Mutations in a minibinder designed against a DUF3253 domain protein

A tryptophan, set in a helix of the target, marks the site addressed here on a DUF3253 domain-containing protein from Alphaproteobacteria. The binder is a 76-residue miniprotein that faces this site with its second and fourth helices. All structures and binding effects described here are predicted by computation, and none is measured.

Target sequence: MADGSKTECRTPTPGRDGATRIPTWKFDALRAAILDAVGAAGGTGLPFADLPAEVATRLDDTLRAKLGSVSWHTTTVKLELEVRGELARLPGSGPQRLVLA

Starting binder sequence: MSLEEKLKELVKKYPKNKDIIQGIGDYLEEDYGLSEEQAEKVLDKVLEDKPYDFNNPKEVDEMFKKGVEYAKEILN

Backbone model:
């Protein structure tokens, strides 16, 4: 019921102002979907380009109808999870690959 | 014009869509790993494609997908 609550989503980029805030129910759903998708990829890592599609398959139809942009919410929540230390990037050139921290 | 200046100009034009606009910047720089200069060029190409409606979630998702396409071209 604390549906008015919002969660602050930070970025690892220093100096970028204006932290993004989203409803906590969106954050919680995205966090669960992201961690599940990244965990399923294992130690080889999930390419970030694949994450929005993988997240979309993990959201039920009711949530998808209320969420808005999957891509925007996915990147927004993913960055906060990196700041929290729940996700990590594998080293390498090119597009980012994600693992559980 | 830097990516940050371009994003600020877009926010001035679309103040209610600040979060969406900043998200595109984060997507290009943080998630896809482009330099600020590369990200600015990709954003220009995306905005030249069509006048995306930032209030339409499907168009926002399409815009992000196009950003990926152009980022791949720049990175080869």
């Amino acid at each position: 019921m604390a549906d008015g609550s919002k969660t602050e989503c930070r970025t690892p980029t220093p100096g970028r102002d204006g932290a993004t805030r989203i409803p906590t129910w969106k954050f919680d759903a995205l966090r669960a979907a992201i961690l599940d998708a990244v965990g399923a990829a294992g130690g080889t890592g999930l390419p970030f380009a694949d994450l929005p599609a993988e997240v979309a398959t993990r959201l039920d139809d009711t949530l998808r109808a209320k969420l808005g942009s999957v891509s925007w919410h996915t990147t927004t929540v993913k960055l906060e999870l990196e700041v929290r230390g729940e996700l990590a990037r594998l080293p390498g050139s090119g597009p980012q690959r994600l693992v559980l921290a | 014009m830097s990516l940050e200046e371009k994003l600020k100009e877009l926010v001035k034009k679309y103040p209610k869509n600040k979060d969406i606009i900043q998200g595109i910047g984060d997507y290009l720089e943080e998630d896809y790993g482009l330099s600020e200069e590369q990200a600015e060029k990709v954003l220009d190409k995306v905005l030249e494609d069509k006048p995306y409606d930032f209030n339409n979630p499907k168009e926002v998702d399409e815009m992000f997908k196009k950003g990926v396409e152009y980022a791949k071209e720049i990175l080869n």

Each round mutates the current lead, initially the starting design, and is compared with it. Mutated positions belong to the binder, and their contact partners to the target.

Round 1 changes aspartate 19 to lysine in helix 2, where the aspartate rests against Thr20 and the target's tryptophan, Trp72. Predicted binding is about the same. Lysine keeps the Thr20 contact and a hydrogen bond from its own backbone to Trp72, and adds one to the backbone of Arg21. Charge seems to matter little here.

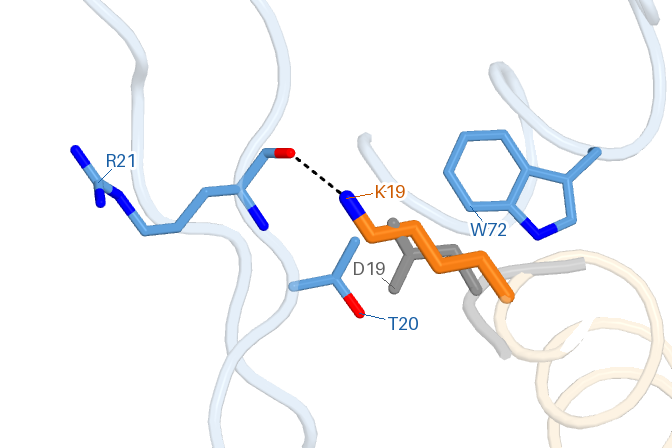
Aspartate 19 (gray) to lysine (orange), with target Thr20, Arg21 and Trp72 in blue. Throughout, dashed lines are the polar contacts of just the one model drawn; some don't hold up in repeat predictions, and the text doesn't count them.

Round 2 combines glycine 23 to leucine with proline 57 to serine. The glycine, in helix 2, grazes Trp72 and Thr75, while the proline, in helix 4, meets Gly68. Computed binding goes down sharply, and no reliable complex is obtained. Leucine may not fit where the helix passes so close to the target, but neither mutation is tested alone.

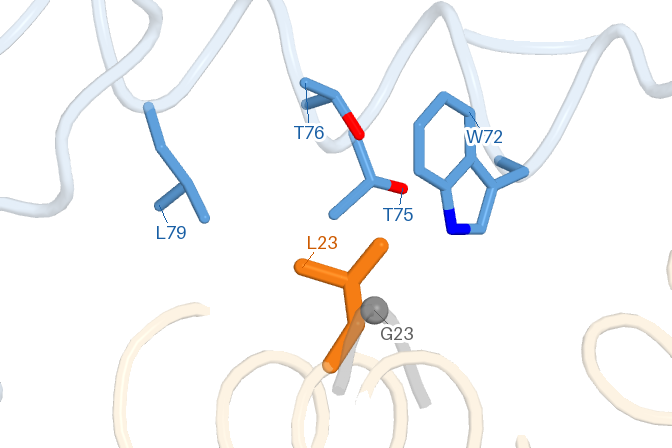
Glycine 23 to leucine, with target Trp72, Thr75, Thr76 and Leu79.

Round 3 mutates phenylalanine 64 to valine, replacing a helix 4 ring that lies against Ser71 and Trp72. The result is a large predicted loss. The binder can no longer be placed with confidence, probably because short, branched valine cannot cover the tryptophan as the ring does.

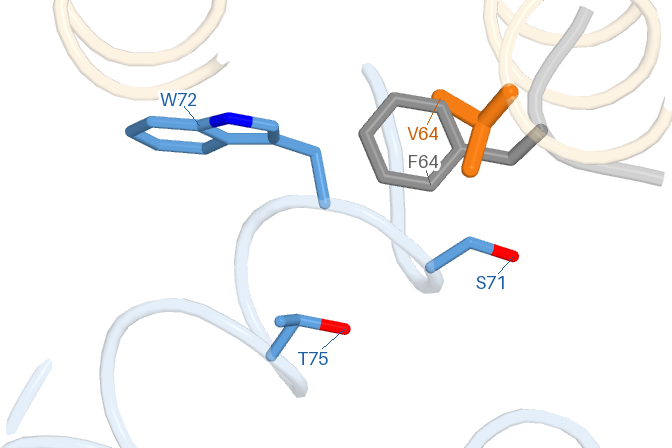
Phenylalanine 64 to valine, beside target Ser71, Trp72 and Thr75.

Round 4 pairs aspartate 31 to tryptophan with proline 57 to histidine. The helix 2 aspartate touches Phe48, hydrogen-bonds to Thr75 and forms a salt bridge with Lys78, close to the like-charged Glu82; the proline sits against Gly68. The pair is computed to be strongly unfavorable. With no dependable bound structure, crowding by tryptophan and loss of proline's rigidity both remain possible causes.

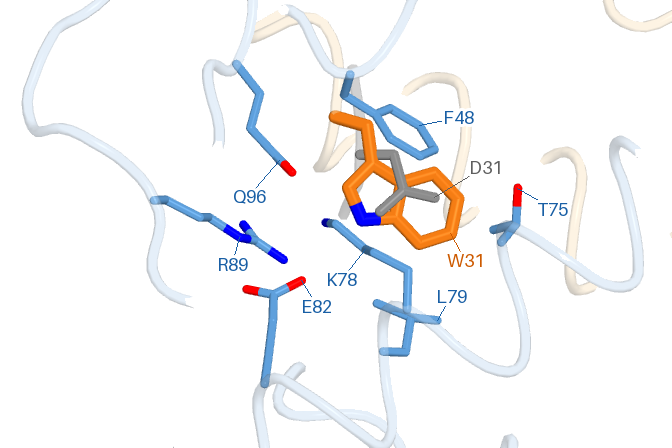
Aspartate 31 to tryptophan, among target Phe48, Thr75, Lys78 and Glu82.

Round 5 changes aspartate 26 to glutamate, at a helix 2 position that forms a salt bridge with Arg16 and touches Leu79. Computed binding holds level. Glutamate retains both interactions and reaches hydrogen bonds with Thr11 and Thr13, while binder Asp31 loses its bond to Thr75. Either acid appears to serve Arg16.

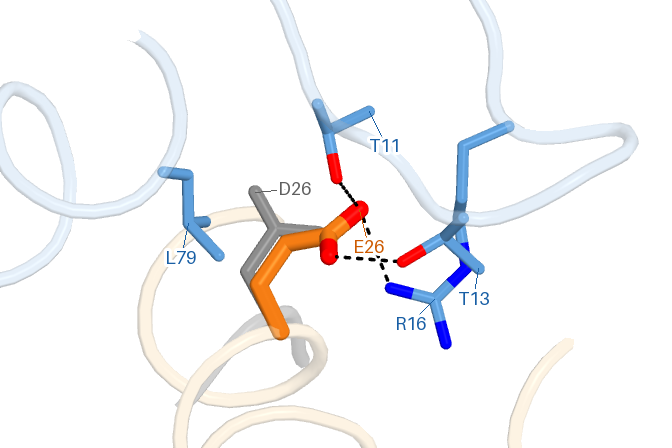
Aspartate 26 to glutamate, with target Thr11, Thr13, Arg16 and Leu79.

Round 6 takes isoleucine 21 to asparagine and aspartate 26 to valine. Unlike the aspartate, which pairs with Arg16, the isoleucine has no consistent target contact. Predicted binding is much weaker, with no trustworthy placement of the binder. Valine cannot form the salt bridge, and asparagine may destabilize the binder's fold, so either could be responsible.

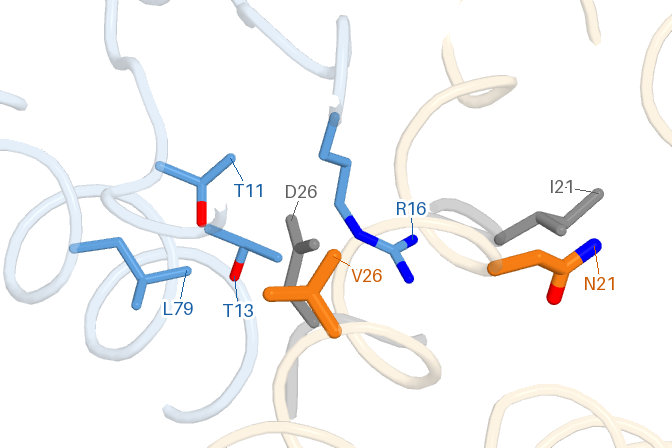
Aspartate 26 to valine and isoleucine 21 to asparagine, with target Thr11, Thr13, Arg16 and Leu79.

Round 7 mutates tyrosine 27 to methionine, where helix 2 meets Phe48. Computed binding goes up, and this variant becomes the current lead. Methionine keeps the Phe48 contact, and binder Tyr32 now reaches that ring too. Binder Glu30 trades packing against Thr13 for a hydrogen bond to its backbone, and binder Asp31 loses its bond to Thr75. The slimmer, flexible chain may let its neighbors settle around Phe48.

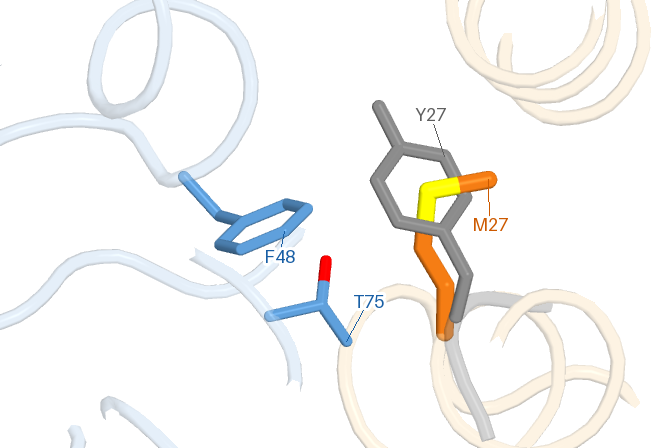
Tyrosine 27 to methionine, beside target Phe48 and Thr75.

Round 8 combines aspartate 31 to glutamine, at the salt bridge with Lys78, and phenylalanine 64 to tyrosine, against Ser71 and Trp72. A large predicted loss follows. Glutamine touches Phe48 and Ala49 but gives up the salt bridge, while tyrosine keeps the old ring's partners. The cost could lie in the missing charge pair or in burying a hydroxyl group.

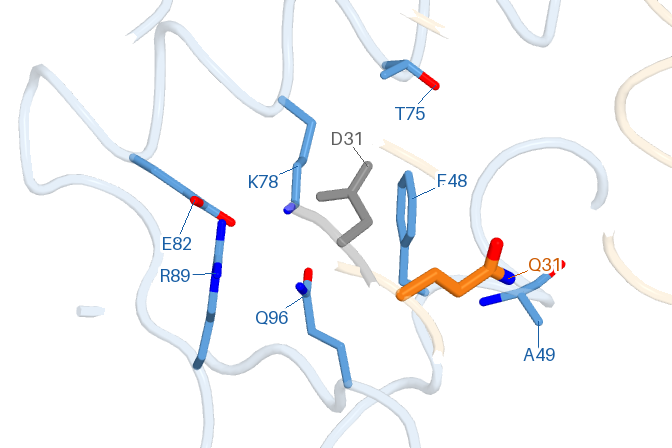
Aspartate 31 to glutamine, with target Phe48, Ala49, Lys78 and Gln96.

Round 9 changes glutamate 30 to valine and tyrosine 32 to methionine, both in helix 2. The glutamate lies against Pro12 and Leu79, hydrogen-bonds to Thr13 and forms a salt bridge with Arg89; the tyrosine contacts Phe48 and Pro95. Predicted binding is much stronger, and both mutations join Met27 in the current lead. The new residues keep the nonpolar contacts while the glutamate's polar ones disappear, and binder Asp19 and Asp26 gain hydrogen bonds to Thr20 and Thr11, respectively. This patch plausibly prefers nonpolar side chains, which shed water cheaply, though the credit cannot be divided between the mutations.

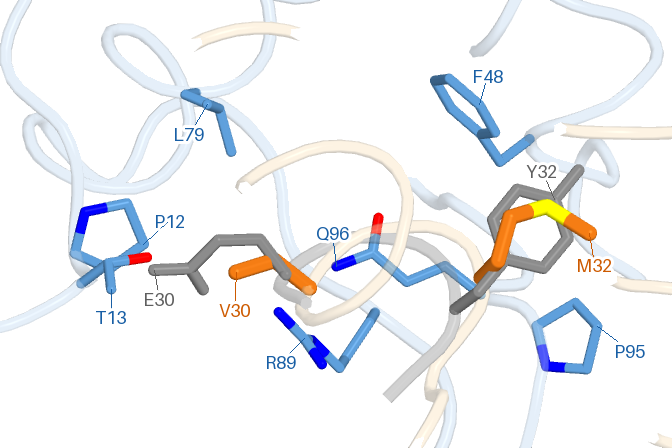
Glutamate 30 to valine and tyrosine 32 to methionine, with target Pro12, Phe48, Leu79, Arg89 and Pro95.

Round 10 takes valine 30 to glutamate, against Pro12 and Leu79, and methionine 32 to glutamine, against Phe48 and Pro95. Computed binding goes down steeply. Glutamate recovers its bonds to Thr13 and Arg89, glutamine only brushes its surroundings, and the hydrogen bonds just gained by binder Asp19 and Asp26 vanish. The restored polar interactions apparently do not make up for the lost packing.

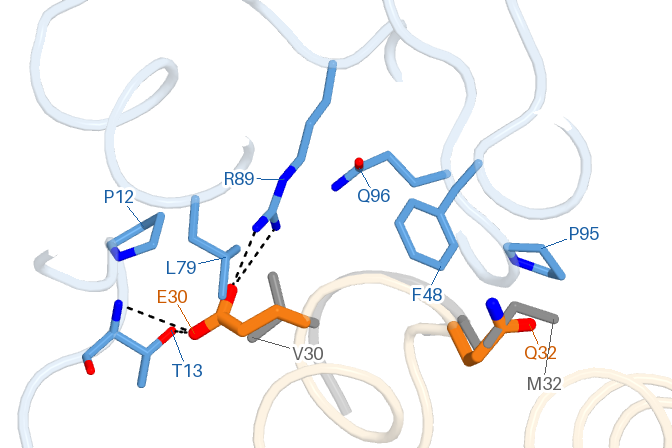
Valine 30 to glutamate and methionine 32 to glutamine, with target Thr13, Phe48, Leu79, Arg89 and Pro95.

Round 11 mutates aspartate 31 to lysine, reversing a charge that sits near both Lys78 and Glu82. The mutation is computed to be highly unfavorable. Lysine forms a salt bridge with Glu82 and touches Phe48, Leu79 and Gln96, but presses against Lys78, and binder Val30 loses contact with Pro12. Repulsion and disturbed packing probably outweigh the new pairing.

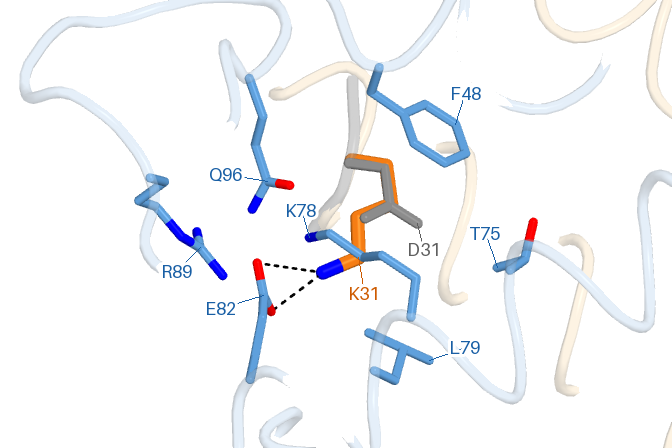
Aspartate 31 to lysine, among target Phe48, Lys78, Leu79, Glu82 and Gln96.

Round 12 shortens isoleucine 20 to valine, where helix 2 leans on Trp72. There is no appreciable predicted change. Valine only skims the tryptophan, which suggests that close contact from this position is dispensable.

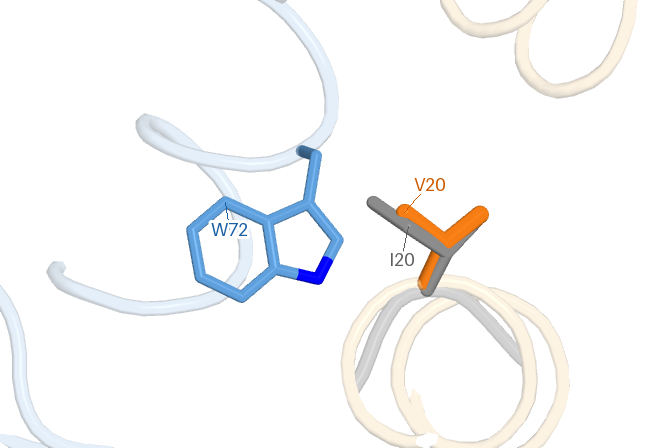
Isoleucine 20 to valine, beside target Trp72.

Round 13 changes isoleucine 20 to glycine, at the same contact with Trp72. Predicted binding is far weaker. Glycine also skims the ring, but binder Asp19 loses its hydrogen bond to Thr20, and binder Asp26 and Met27 lose packing against Arg16 and Thr75. Since valine is tolerated, the likelier cause is that glycine, flexible and lacking a side chain, loosens helix 2.

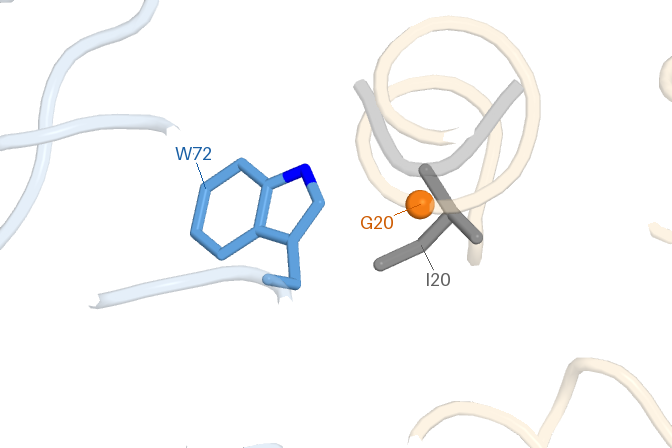
Isoleucine 20 to glycine, beside target Trp72.

Round 14 mutates aspartate 61 to serine. This helix 4 aspartate hydrogen-bonds to Ser69 and Ser71 and to the backbone of Val70 and Ser71. Computed binding goes down. Serine retains only the bond to Ser69. A carboxylate suits the exposed amide groups at the start of a helix, and serine is probably too short to cap the target's helix in this way.

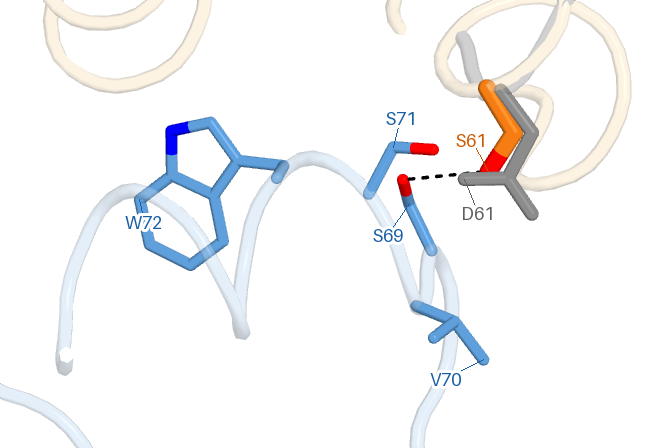
Aspartate 61 to serine, with target Ser69, Val70, Ser71 and Trp72.

Round 15 pairs glutamate 4 to threonine, in helix 1, with aspartate 31 to leucine. These acids form salt bridges with Arg16 and Lys78, respectively. Predicted binding is essentially unchanged. Threonine makes no lasting target contact, and leucine lies against Phe48, Thr75, Lys78 and Leu79, while binder Met27 and Val30 give up Thr75 and Leu79. New packing may offset the losses, but the individual effects are unknown.

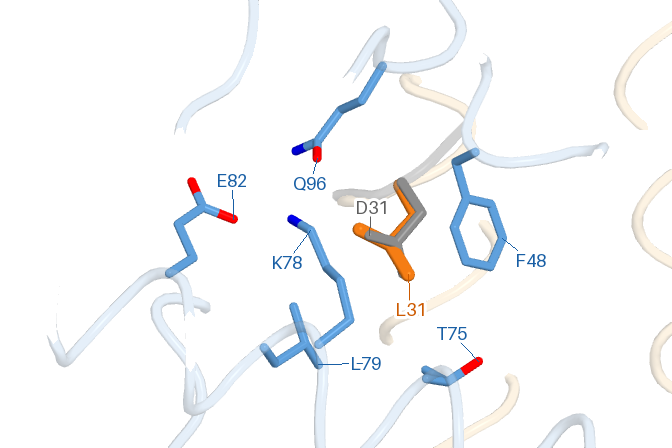
Aspartate 31 to leucine, among target Phe48, Thr75, Lys78 and Leu79.

Round 16 changes aspartate 31 to proline. Besides pairing with Lys78, the aspartate touches Phe48 and shares a backbone-to-backbone hydrogen bond with Gln96. The outcome is a predicted gain, and proline enters the current lead. It keeps the Phe48 and Gln96 interactions without the salt bridge, while binder Asp19 loses contact with Thr20. These contacts do not explain the gain. A compact, neutral ring might steady the backbone while avoiding repulsion from both Lys78 and Glu82.

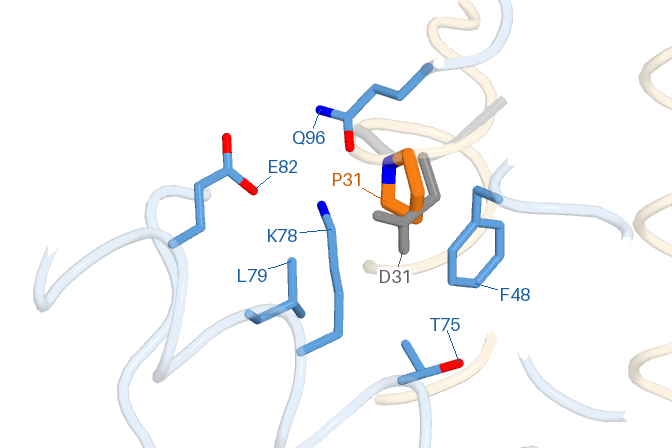
Aspartate 31 to proline, with target Phe48, Lys78, Glu82 and Gln96.

The best design overall carries tyrosine 27 to methionine, glutamate 30 to valine, aspartate 31 to proline and tyrosine 32 to methionine. Its predicted binding is much stronger than that of the starting design, and its interface is modelled with confidence.

Final binder sequence: MSLEEKLKELVKKYPKNKDIIQGIGDMLEVPMGLSEEQAEKVLDKVLEDKPYDFNNPKEVDEMFKKGVEYAKEILN

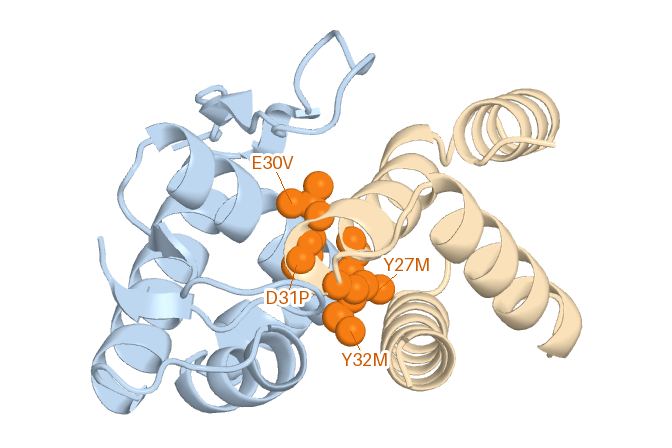
The final complex, with the target in pale blue, the binder in pale orange and side chains that differ from the start as orange spheres.

Against this target, the predictions favor a nonpolar stretch on binder helix 2, with Met27, Pro31 and Met32 gathered around target Phe48 and Val30 against target Pro12 and Leu79. At target Trp72 they favor phenylalanine at binder position 64, supported by isoleucine or valine at 20. The preferred polar anchors are aspartate at 61, facing target Ser69 to Ser71, and probably either acid at 26, facing target Arg16. Position 19 accepts aspartate or lysine.

The predictions argue against lysine at binder position 31, glycine at 20, valine at 64, serine at 61, and polar residues at 30 and 32 together. Bulk at 23 and tryptophan at 31 are also suspect, although each appears only alongside a mutation of binder Pro57. Around target Phe48 and Leu79, computed binding tends to reward well-fitting nonpolar side chains over additional salt bridges.